User: The target is a DUF503 domain-containing protein from an unclassified Spirochaetota bacterium.

Target sequence: MIIGLLTIQIDIPHWETVKERRNLIRSIKDKIRKKFNVSVSEIVEEDHFGQKTIIAVSAVSNETDHLNSVLSNVYNLVERFHPDIIHSYSTNFIVHE

Starting nanobody, numbered sequentially along the chain: QVQLVESGGGLVQAGGSLRLSCAASGRNFSFFNVGWFRQAQGKEREFVATIPGLIDKTYYTNSVKGRFTISRDDATNTVYLQMNSLKPEDTAIYYCAASQEWNPKEGTFNRDEAYWGQGTQVTVSS

In silico complex, binder last:
């Protein structure tokens, strides 16, 4: 059993309001949930430059190629709709025995 | 923990070809973003080529486009750099690096959070 974790760091322009930022993140999470059988959460971290928004996506499978395909398609969906807000992403694949 | 071992370096005449290999040991290397970096004597280490694990794209520094090709074989946990039409300016120690992080706008990853190989020397004589 393998757990795949994709984290996407979002960089939203400072001129956006708090409400607009929240609605954008909710929209992204909803699009992911509707199309993919994955878990998705928002993680907000604070640093000295302000808030840092991370969208975390996880899935489980017996096969690494399947996990890579699913998480790749999740990333491509976010990039298609919101290419300018993506700062970086990270992947971690954990084997559970 | 990922260990990376480069091989395939050597001495070659200008216009020749070499293929570098980066073999990985450890878990789940196929999901890592991998790159080749090089350092000429007296210069800073520079980006050469990258291949992310999640995205079906490859990235190259301008001076090697059309001459170098990065590829990966996830079944053998190996990443390759095919170097054609080599020039004396390509002389450097070539390093393989791997990271779980990716910056899509730059087509690379943060070097401070990467696993690094020991390097392999490439020397191109004129």
């Amino acid at each position: 059993m393998i757990i795949g974790l994709l984290t996407i760091q979002i960089d939203i322009p400072h001129w956006e309001t708090v409400k607009e930022r929240r609605n954008l993140i909710r929209s992204i999470k909803d699009k992911i949930r509707k199309k993919f059988n994955v878990s998705v959460s928002e993680i907000v971290e604070e640093d000295h430059f302000g808030q840092k928004t991370i969208i975390a996506v996880s899935a489980v499978s017996n096969e690494t190629d399947h996990l890579n395909s699913v998480l790749s398609n999740v990333y491509n969906l976010v990039e298609r709709f919101h290419p300018d807000i993506i700062h970086s992403y990270s992947t971690n694949f954990i084997v559970h025995e | 923990q990922v260990q990376l071992v480069e091989s395939g370096g050597g001495l070659v005449q200008a216009g020749g070809s070499l293929r570098l290999s980066c073999a990985a040991s450890g878990r789940n290397f196929s999901f890592f973003n991998v790159g080749w970096f090089r350092q000429a004597q007296g210069k800073e280490r520079e980006f050469v080529a990258t291949i992310p694990g999640l995205i079906d794209k490859t990235y190259y520094t301008n001076s090697v486009k059309g001459r170098f090709t990065i590829s990966r074989d996830d079944a053998t946990n190996t990443v390759y750099l095919q170097m054609n039409s080599l020039k004396p300016e390509d002389t450097a120690i070539y390093y393989c690096a791997a990271s779980q992080e990716w910056n899509p706008k730059e087509g690379t990853f943060n070097r401070d959070e990467a696993y690094w190989g020991q390097g392999t020397q490439v020397t191109v004589s004129s």

All structures and binding changes here come from computational prediction rather than laboratory measurement.

What happens with F31V and N33E together in the nanobody's CDR1?

Reply: This variant is expected to reduce affinity, so the starting design remains the reference. Binder Phe31 lies against target Thr64 and Phe93 and hydrogen-bonds through its backbone to Thr91, whereas the smaller valine keeps only Phe93. Glu33 gains a hydrogen bond to target Tyr89, which Asn33 only grazes, but binder Asn28 loses its bond to the Phe93 backbone. Lost nonpolar contact may outweigh the gains, though neither swap can be blamed individually.

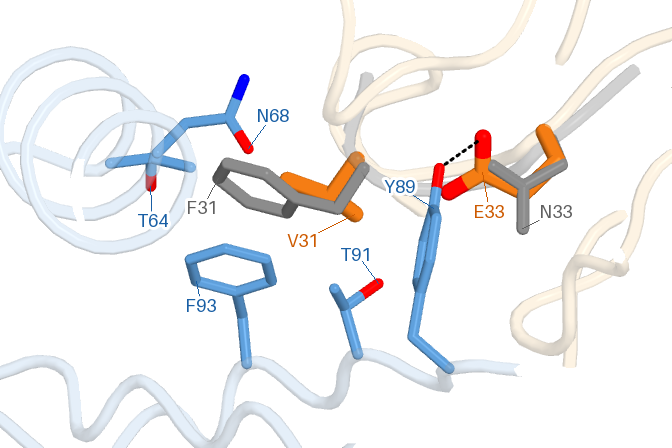
F31V and N33E near target Thr64, Tyr89, Thr91 and Phe93, with old side chains gray, new ones orange and target residues blue. These views use one predicted model apiece and draw its polar contacts as dashes; the text goes by what most predictions agree on, which may be fewer bonds.

User: What about E101R and W102Y in CDR3?

Reply: The pair is expected to enhance affinity and becomes the reference. Binder Glu101 only skims the target strand from Ser88 to Ser90, while arginine settles against Ser90, perhaps helped by its longer side chain. Tyr102 preserves both roles of the tryptophan, resting against target Tyr89 and pairing with it backbone to backbone. Binder Asn33 also gains a hydrogen bond to Tyr89, although Asn28 loses its bond to target Phe93. The credit belongs to the two swaps jointly.

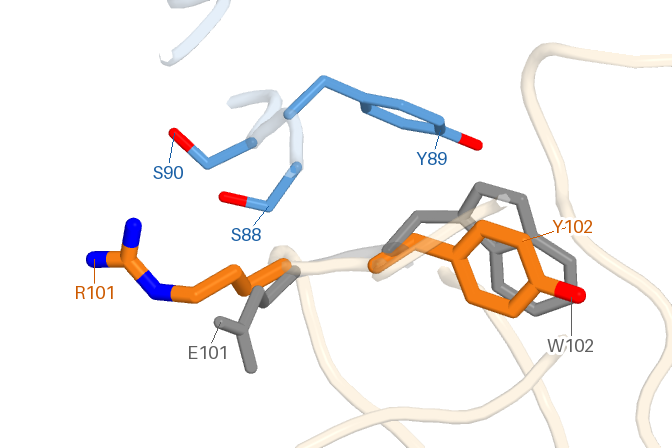
E101R and W102Y beside target Ser88, Tyr89 and Ser90.

User: How does I55G in CDR2 fare?

Reply: It is expected to reduce affinity, and the reference keeps Ile55. That side chain leans on Tyr75 in a target helix, whereas glycine hardly reaches Ser72 and Asn76. Neighboring binder Leu54 also loses its backbone hydrogen bond to target Ser72. New backbone bonds from binder Ser30 and Gly53 to target Asn68 apparently cannot make up for a lost hydrophobic contact and a potentially looser loop.

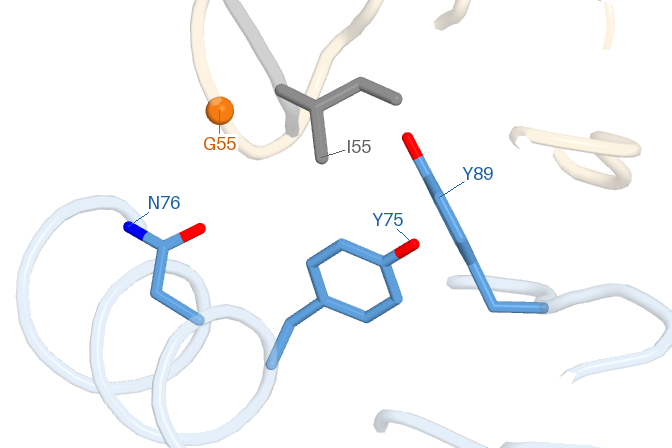
I55G with target Tyr75, Asn76 and Tyr89.

User: And L54D, next door?

Reply: A large reduction in affinity is expected, so it is not kept. Binder Leu54 nestles among target Leu6, Leu71, Ser72, Tyr75, Tyr89 and Thr91, between helix and sheet. With aspartate, no reliable binding arrangement emerges. The likely reason is the cost of stripping water from a charged group to place it in a largely hydrophobic pocket.

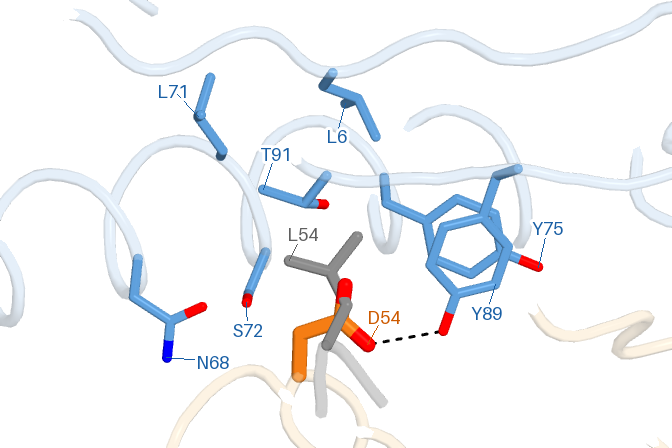
L54D among target Leu6, Leu71, Ser72, Tyr75, Tyr89 and Thr91.

User: What does D112G in CDR3 do?

Reply: Affinity is expected to stay about the same, and Asp112 is retained. Neither aspartate nor glycine makes lasting contact with the target, which probably explains why removing this charge matters little.

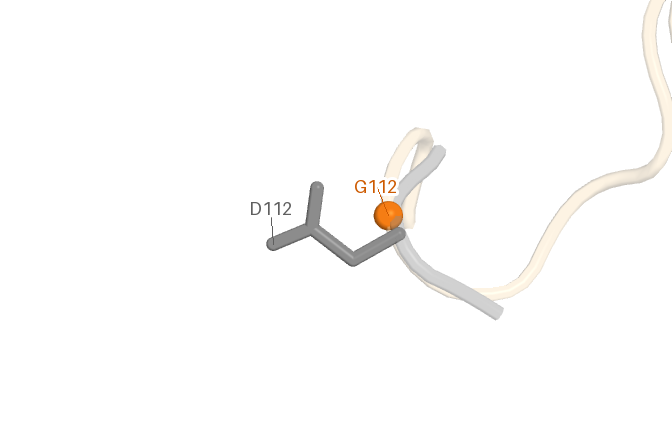
D112G, with no target residue close enough to be drawn.

User: What about N28D in CDR1?

Reply: Little change in affinity is expected, so the reference stands. Binder Asn28 rests against target Phe93, while the similarly sized aspartate only brushes Thr64. This suggests that the asparagine's contact contributes little.

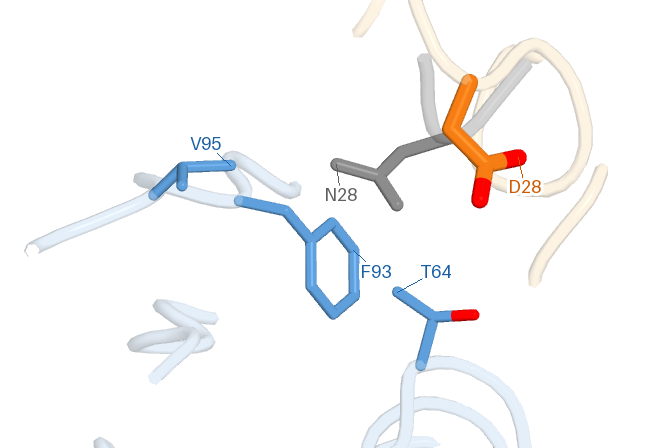
N28D near target Thr64, Phe93 and Val95.

User: What if N28R is combined with L54K?

Reply: Together they are expected to reduce affinity sharply, and neither is adopted. The complex can no longer be modelled with confidence, leaving no new contacts to compare with those of Asn28 at target Phe93 or Leu54 in its pocket. Given the aspartate result, a charged lysine at binder position 54 is the likelier cause, but the arginine's effect cannot be separated from it.

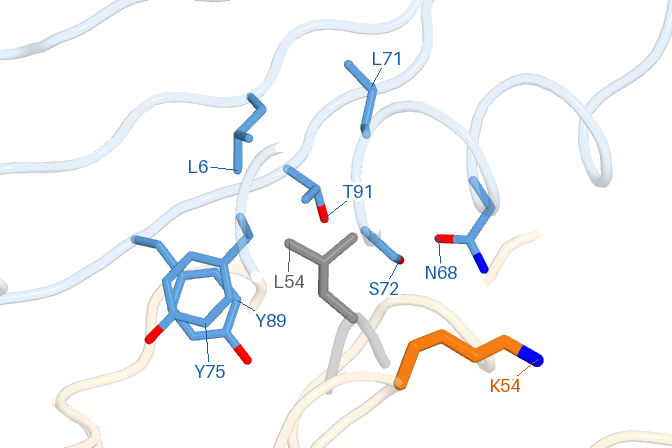
The L54K swap amid target Leu6, Leu71, Ser72, Tyr75, Tyr89 and Thr91.

User: How do P52Y in CDR2 and R101K in CDR3 work out?

Reply: This variant is expected to reduce affinity greatly and is set aside. In the reference, binder Pro52 just grazes target Tyr89 and Arg101 lies along Ser90, but the variant has no dependable placement on the target. Lysine preserves the positive charge, making proline to tyrosine the more drastic change, though either could contribute.

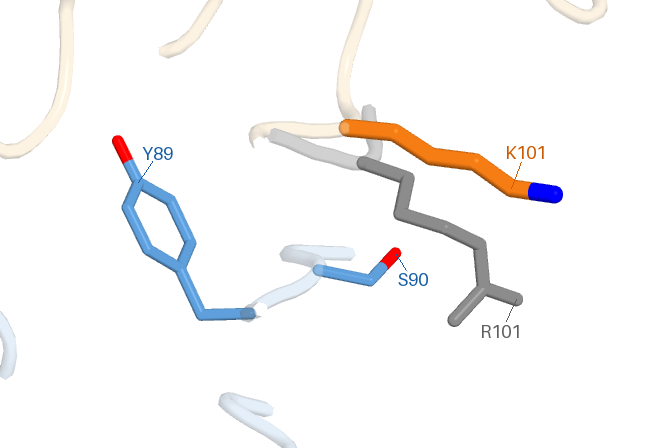
The R101K swap beside target Tyr89 and Ser90.

User: And P52F alone?

Reply: Expected affinity falls steeply, so Pro52 stays. No convincing complex is predicted, and losing the proline's faint contact with target Tyr89 hardly explains that. Proline may shape the loop that presents binder Leu54, or an aromatic ring may be too bulky here. Either reason would also fit the variant containing Tyr52.

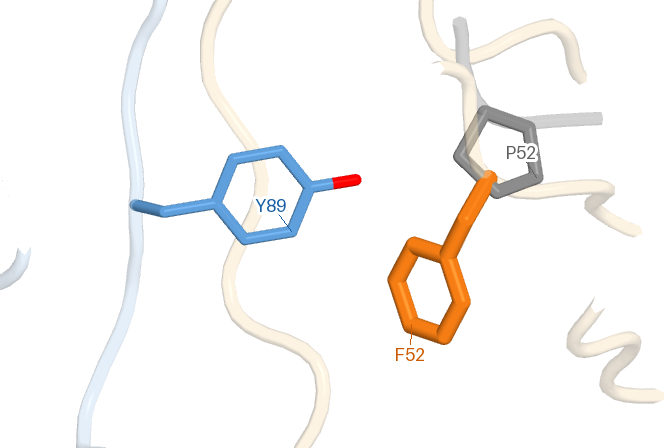
P52F next to target Tyr89.

User: What is the effect of Y102R in CDR3?

Reply: It is expected to reduce affinity substantially, leaving the reference unchanged. Binder Tyr102 meets target Tyr89 through both side chain and backbone, while the arginine variant finds no clear binding mode. Arginine could in principle form the same backbone bond, so the aromatic ring, shared by tyrosine and the original tryptophan, probably helps hold this pairing in place.

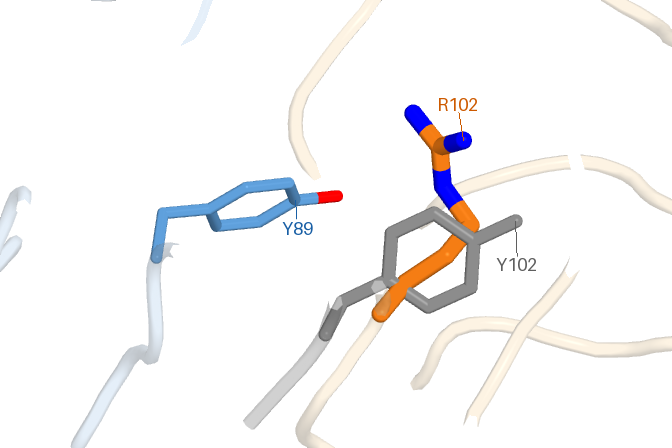
Y102R next to target Tyr89.

User: What does N28T do?

Reply: Affinity is expected to hold roughly steady, and the swap is not carried forward. Threonine gives up the contact between binder Asn28 and target Phe93 without forming a persistent replacement. As with aspartate, a small polar side chain seems to add little here.

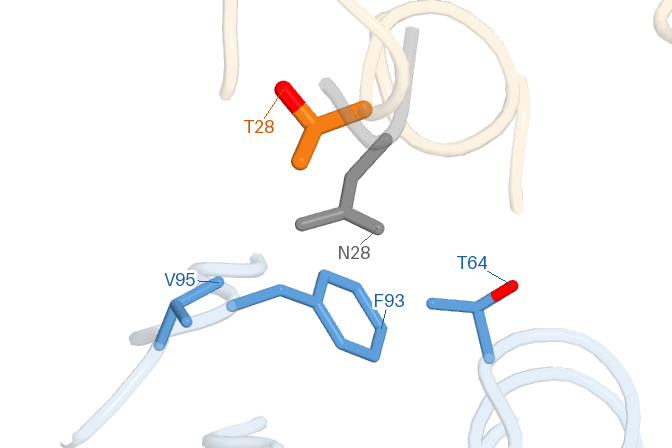
N28T near target Thr64, Phe93 and Val95.

User: And N28F?

Reply: This swap is expected to enhance affinity, making the variant the new reference. Where binder Asn28 reaches only target Phe93, phenylalanine spans Ile2, Thr64, Phe93 and Val95. A large nonpolar ring plausibly covers this mostly hydrophobic patch as the small polar residues cannot. The gain comes despite binder Phe31 losing contact with target Thr64 and trading its hydrogen bond to Thr91 for packing, and binder Gln100 losing its bond to target Asn92.

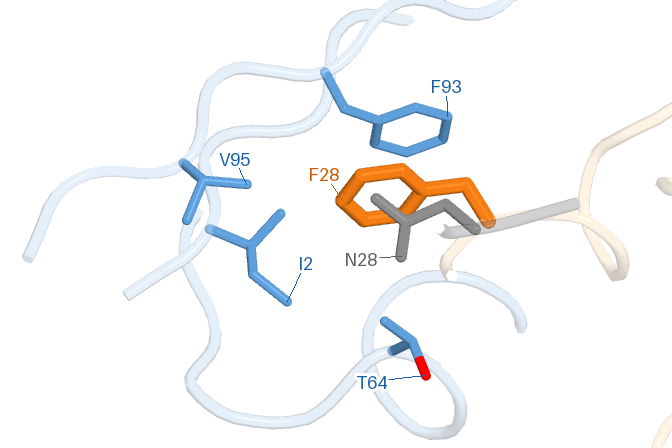
N28F with target Ile2, Thr64, Phe93 and Val95.

User: What about N33L in CDR1?

Reply: A marked reduction in affinity is expected, so Asn33 remains. The binder's asparagine hydrogen-bonds to target Tyr89, and with leucine the binding geometry becomes uncertain. Leucine is similar in size but has no polar side-chain group, suggesting that this spot needs a hydrogen-bonding partner. Such a bond is no guarantee, since Glu33 forms one in a variant predicted to bind less well.

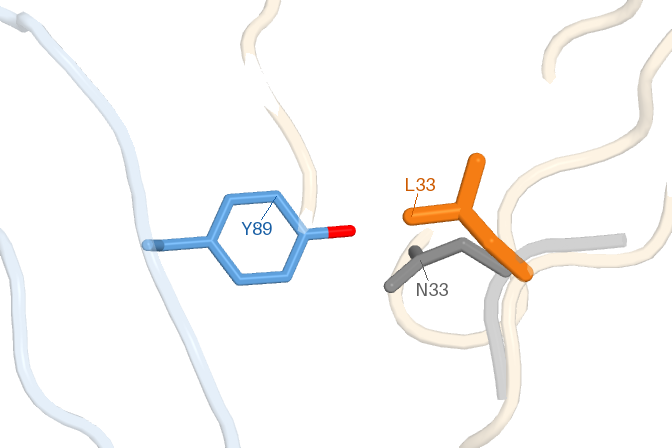
N33L next to target Tyr89.

User: How does K105R in CDR3 compare?

Reply: Expected affinity is essentially unchanged, and the reference keeps Lys105. The lysine touches target Asp84 and hydrogen-bonds to its backbone. Arginine retains that bond, adds one to the Ile86 backbone and forms a salt bridge with target Asp11. The extra contacts bring no clear predicted benefit, possibly because water competes for these polar groups.

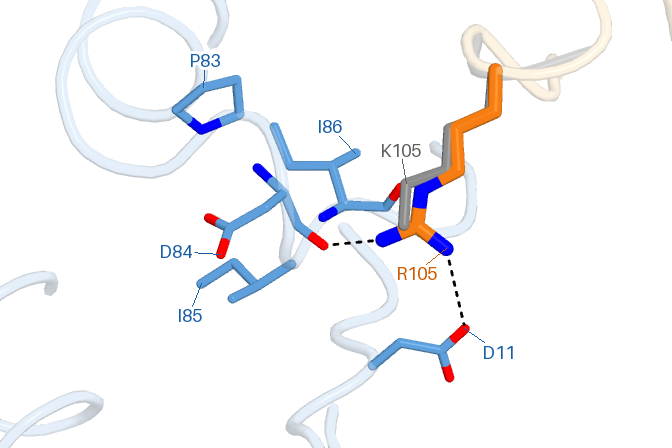
K105R near target Asp11, Asp84 and Ile86.

User: What happens with F31I in CDR1?

Reply: Isoleucine is expected to enhance affinity, and this variant takes over as the reference. Binder Phe31 now touches target Leu67, Asn68, Thr91 and Phe93, whereas Ile31 concentrates on the strand at Thr91, Asn92 and Phe93. Binder Ser30 gains a hydrogen bond to target Asn68, and Leu54 shifts from target Thr91 toward Leu71 and Tyr75. A more compact hydrophobic side chain may fit better beside binder Phe28. The earlier valine is no direct comparison, since it is smaller still and comes with Glu33 and without Phe28.

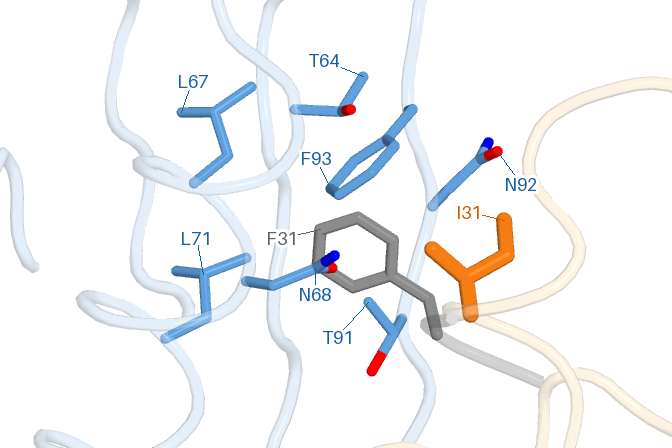
F31I with target Leu67, Asn68, Thr91, Asn92 and Phe93.

User: And P52Y together with L54T?

Reply: The combination is expected to reduce affinity severely, and the reference holds. No trustworthy complex emerges in place of the one where binder Pro52 skims target Tyr89 and Leu54 fills the pocket. Threonine is shorter and more polar than leucine, and an aromatic residue at position 52 is already unfavorable alone, so either swap could be responsible.

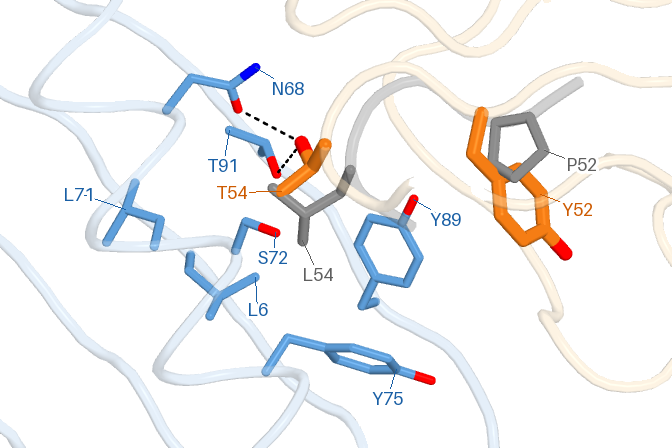
P52Y and L54T near target Leu6, Leu71, Ser72, Tyr75 and Tyr89.

User: Which design is best overall?

Reply: It carries N28F, F31I, E101R and W102Y. Its interface is confidently modelled, and it is expected to bind far more strongly than the starting nanobody.

Its sequence is: QVQLVESGGGLVQAGGSLRLSCAASGRFFSIFNVGWFRQAQGKEREFVATIPGLIDKTYYTNSVKGRFTISRDDATNTVYLQMNSLKPEDTAIYYCAASQRYNPKEGTFNRDEAYWGQGTQVTVSS

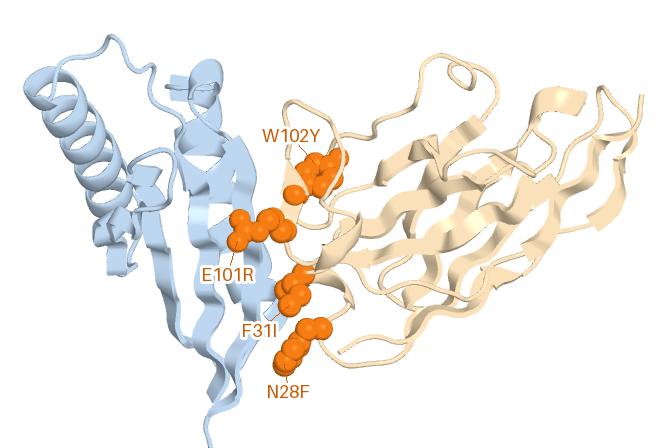
The whole final complex, with the target pale blue, the binder pale orange and side chains that differ from the start as orange spheres.

User: What does this target want from a binder?

Reply: The predictions favor hydrophobic side chains at two sites. In CDR2, binder Leu54 fills the pocket around target Leu6, Leu71, Tyr75 and Tyr89, with Ile55 against Tyr75. In CDR1, a large ring at position 28 covers target Ile2, Thr64, Phe93 and Val95, while isoleucine at 31 fits along the neighboring strand.

They also favor pairing with that strand. Binder Gln100 and an aromatic residue at 102 form backbone hydrogen bonds with target Thr91 and Tyr89, respectively. Between them, binder Arg101 lies against target Ser90, and the polar Asn33 of CDR1 bonds to Tyr89. The binder seems more tolerant at 105, where lysine and arginine both serve, and at 112, which makes no steady contact.

The predictions argue against charge at binder position 54, aromatic rings in place of Pro52, glycine at 55, leucine at 33 and arginine at 102.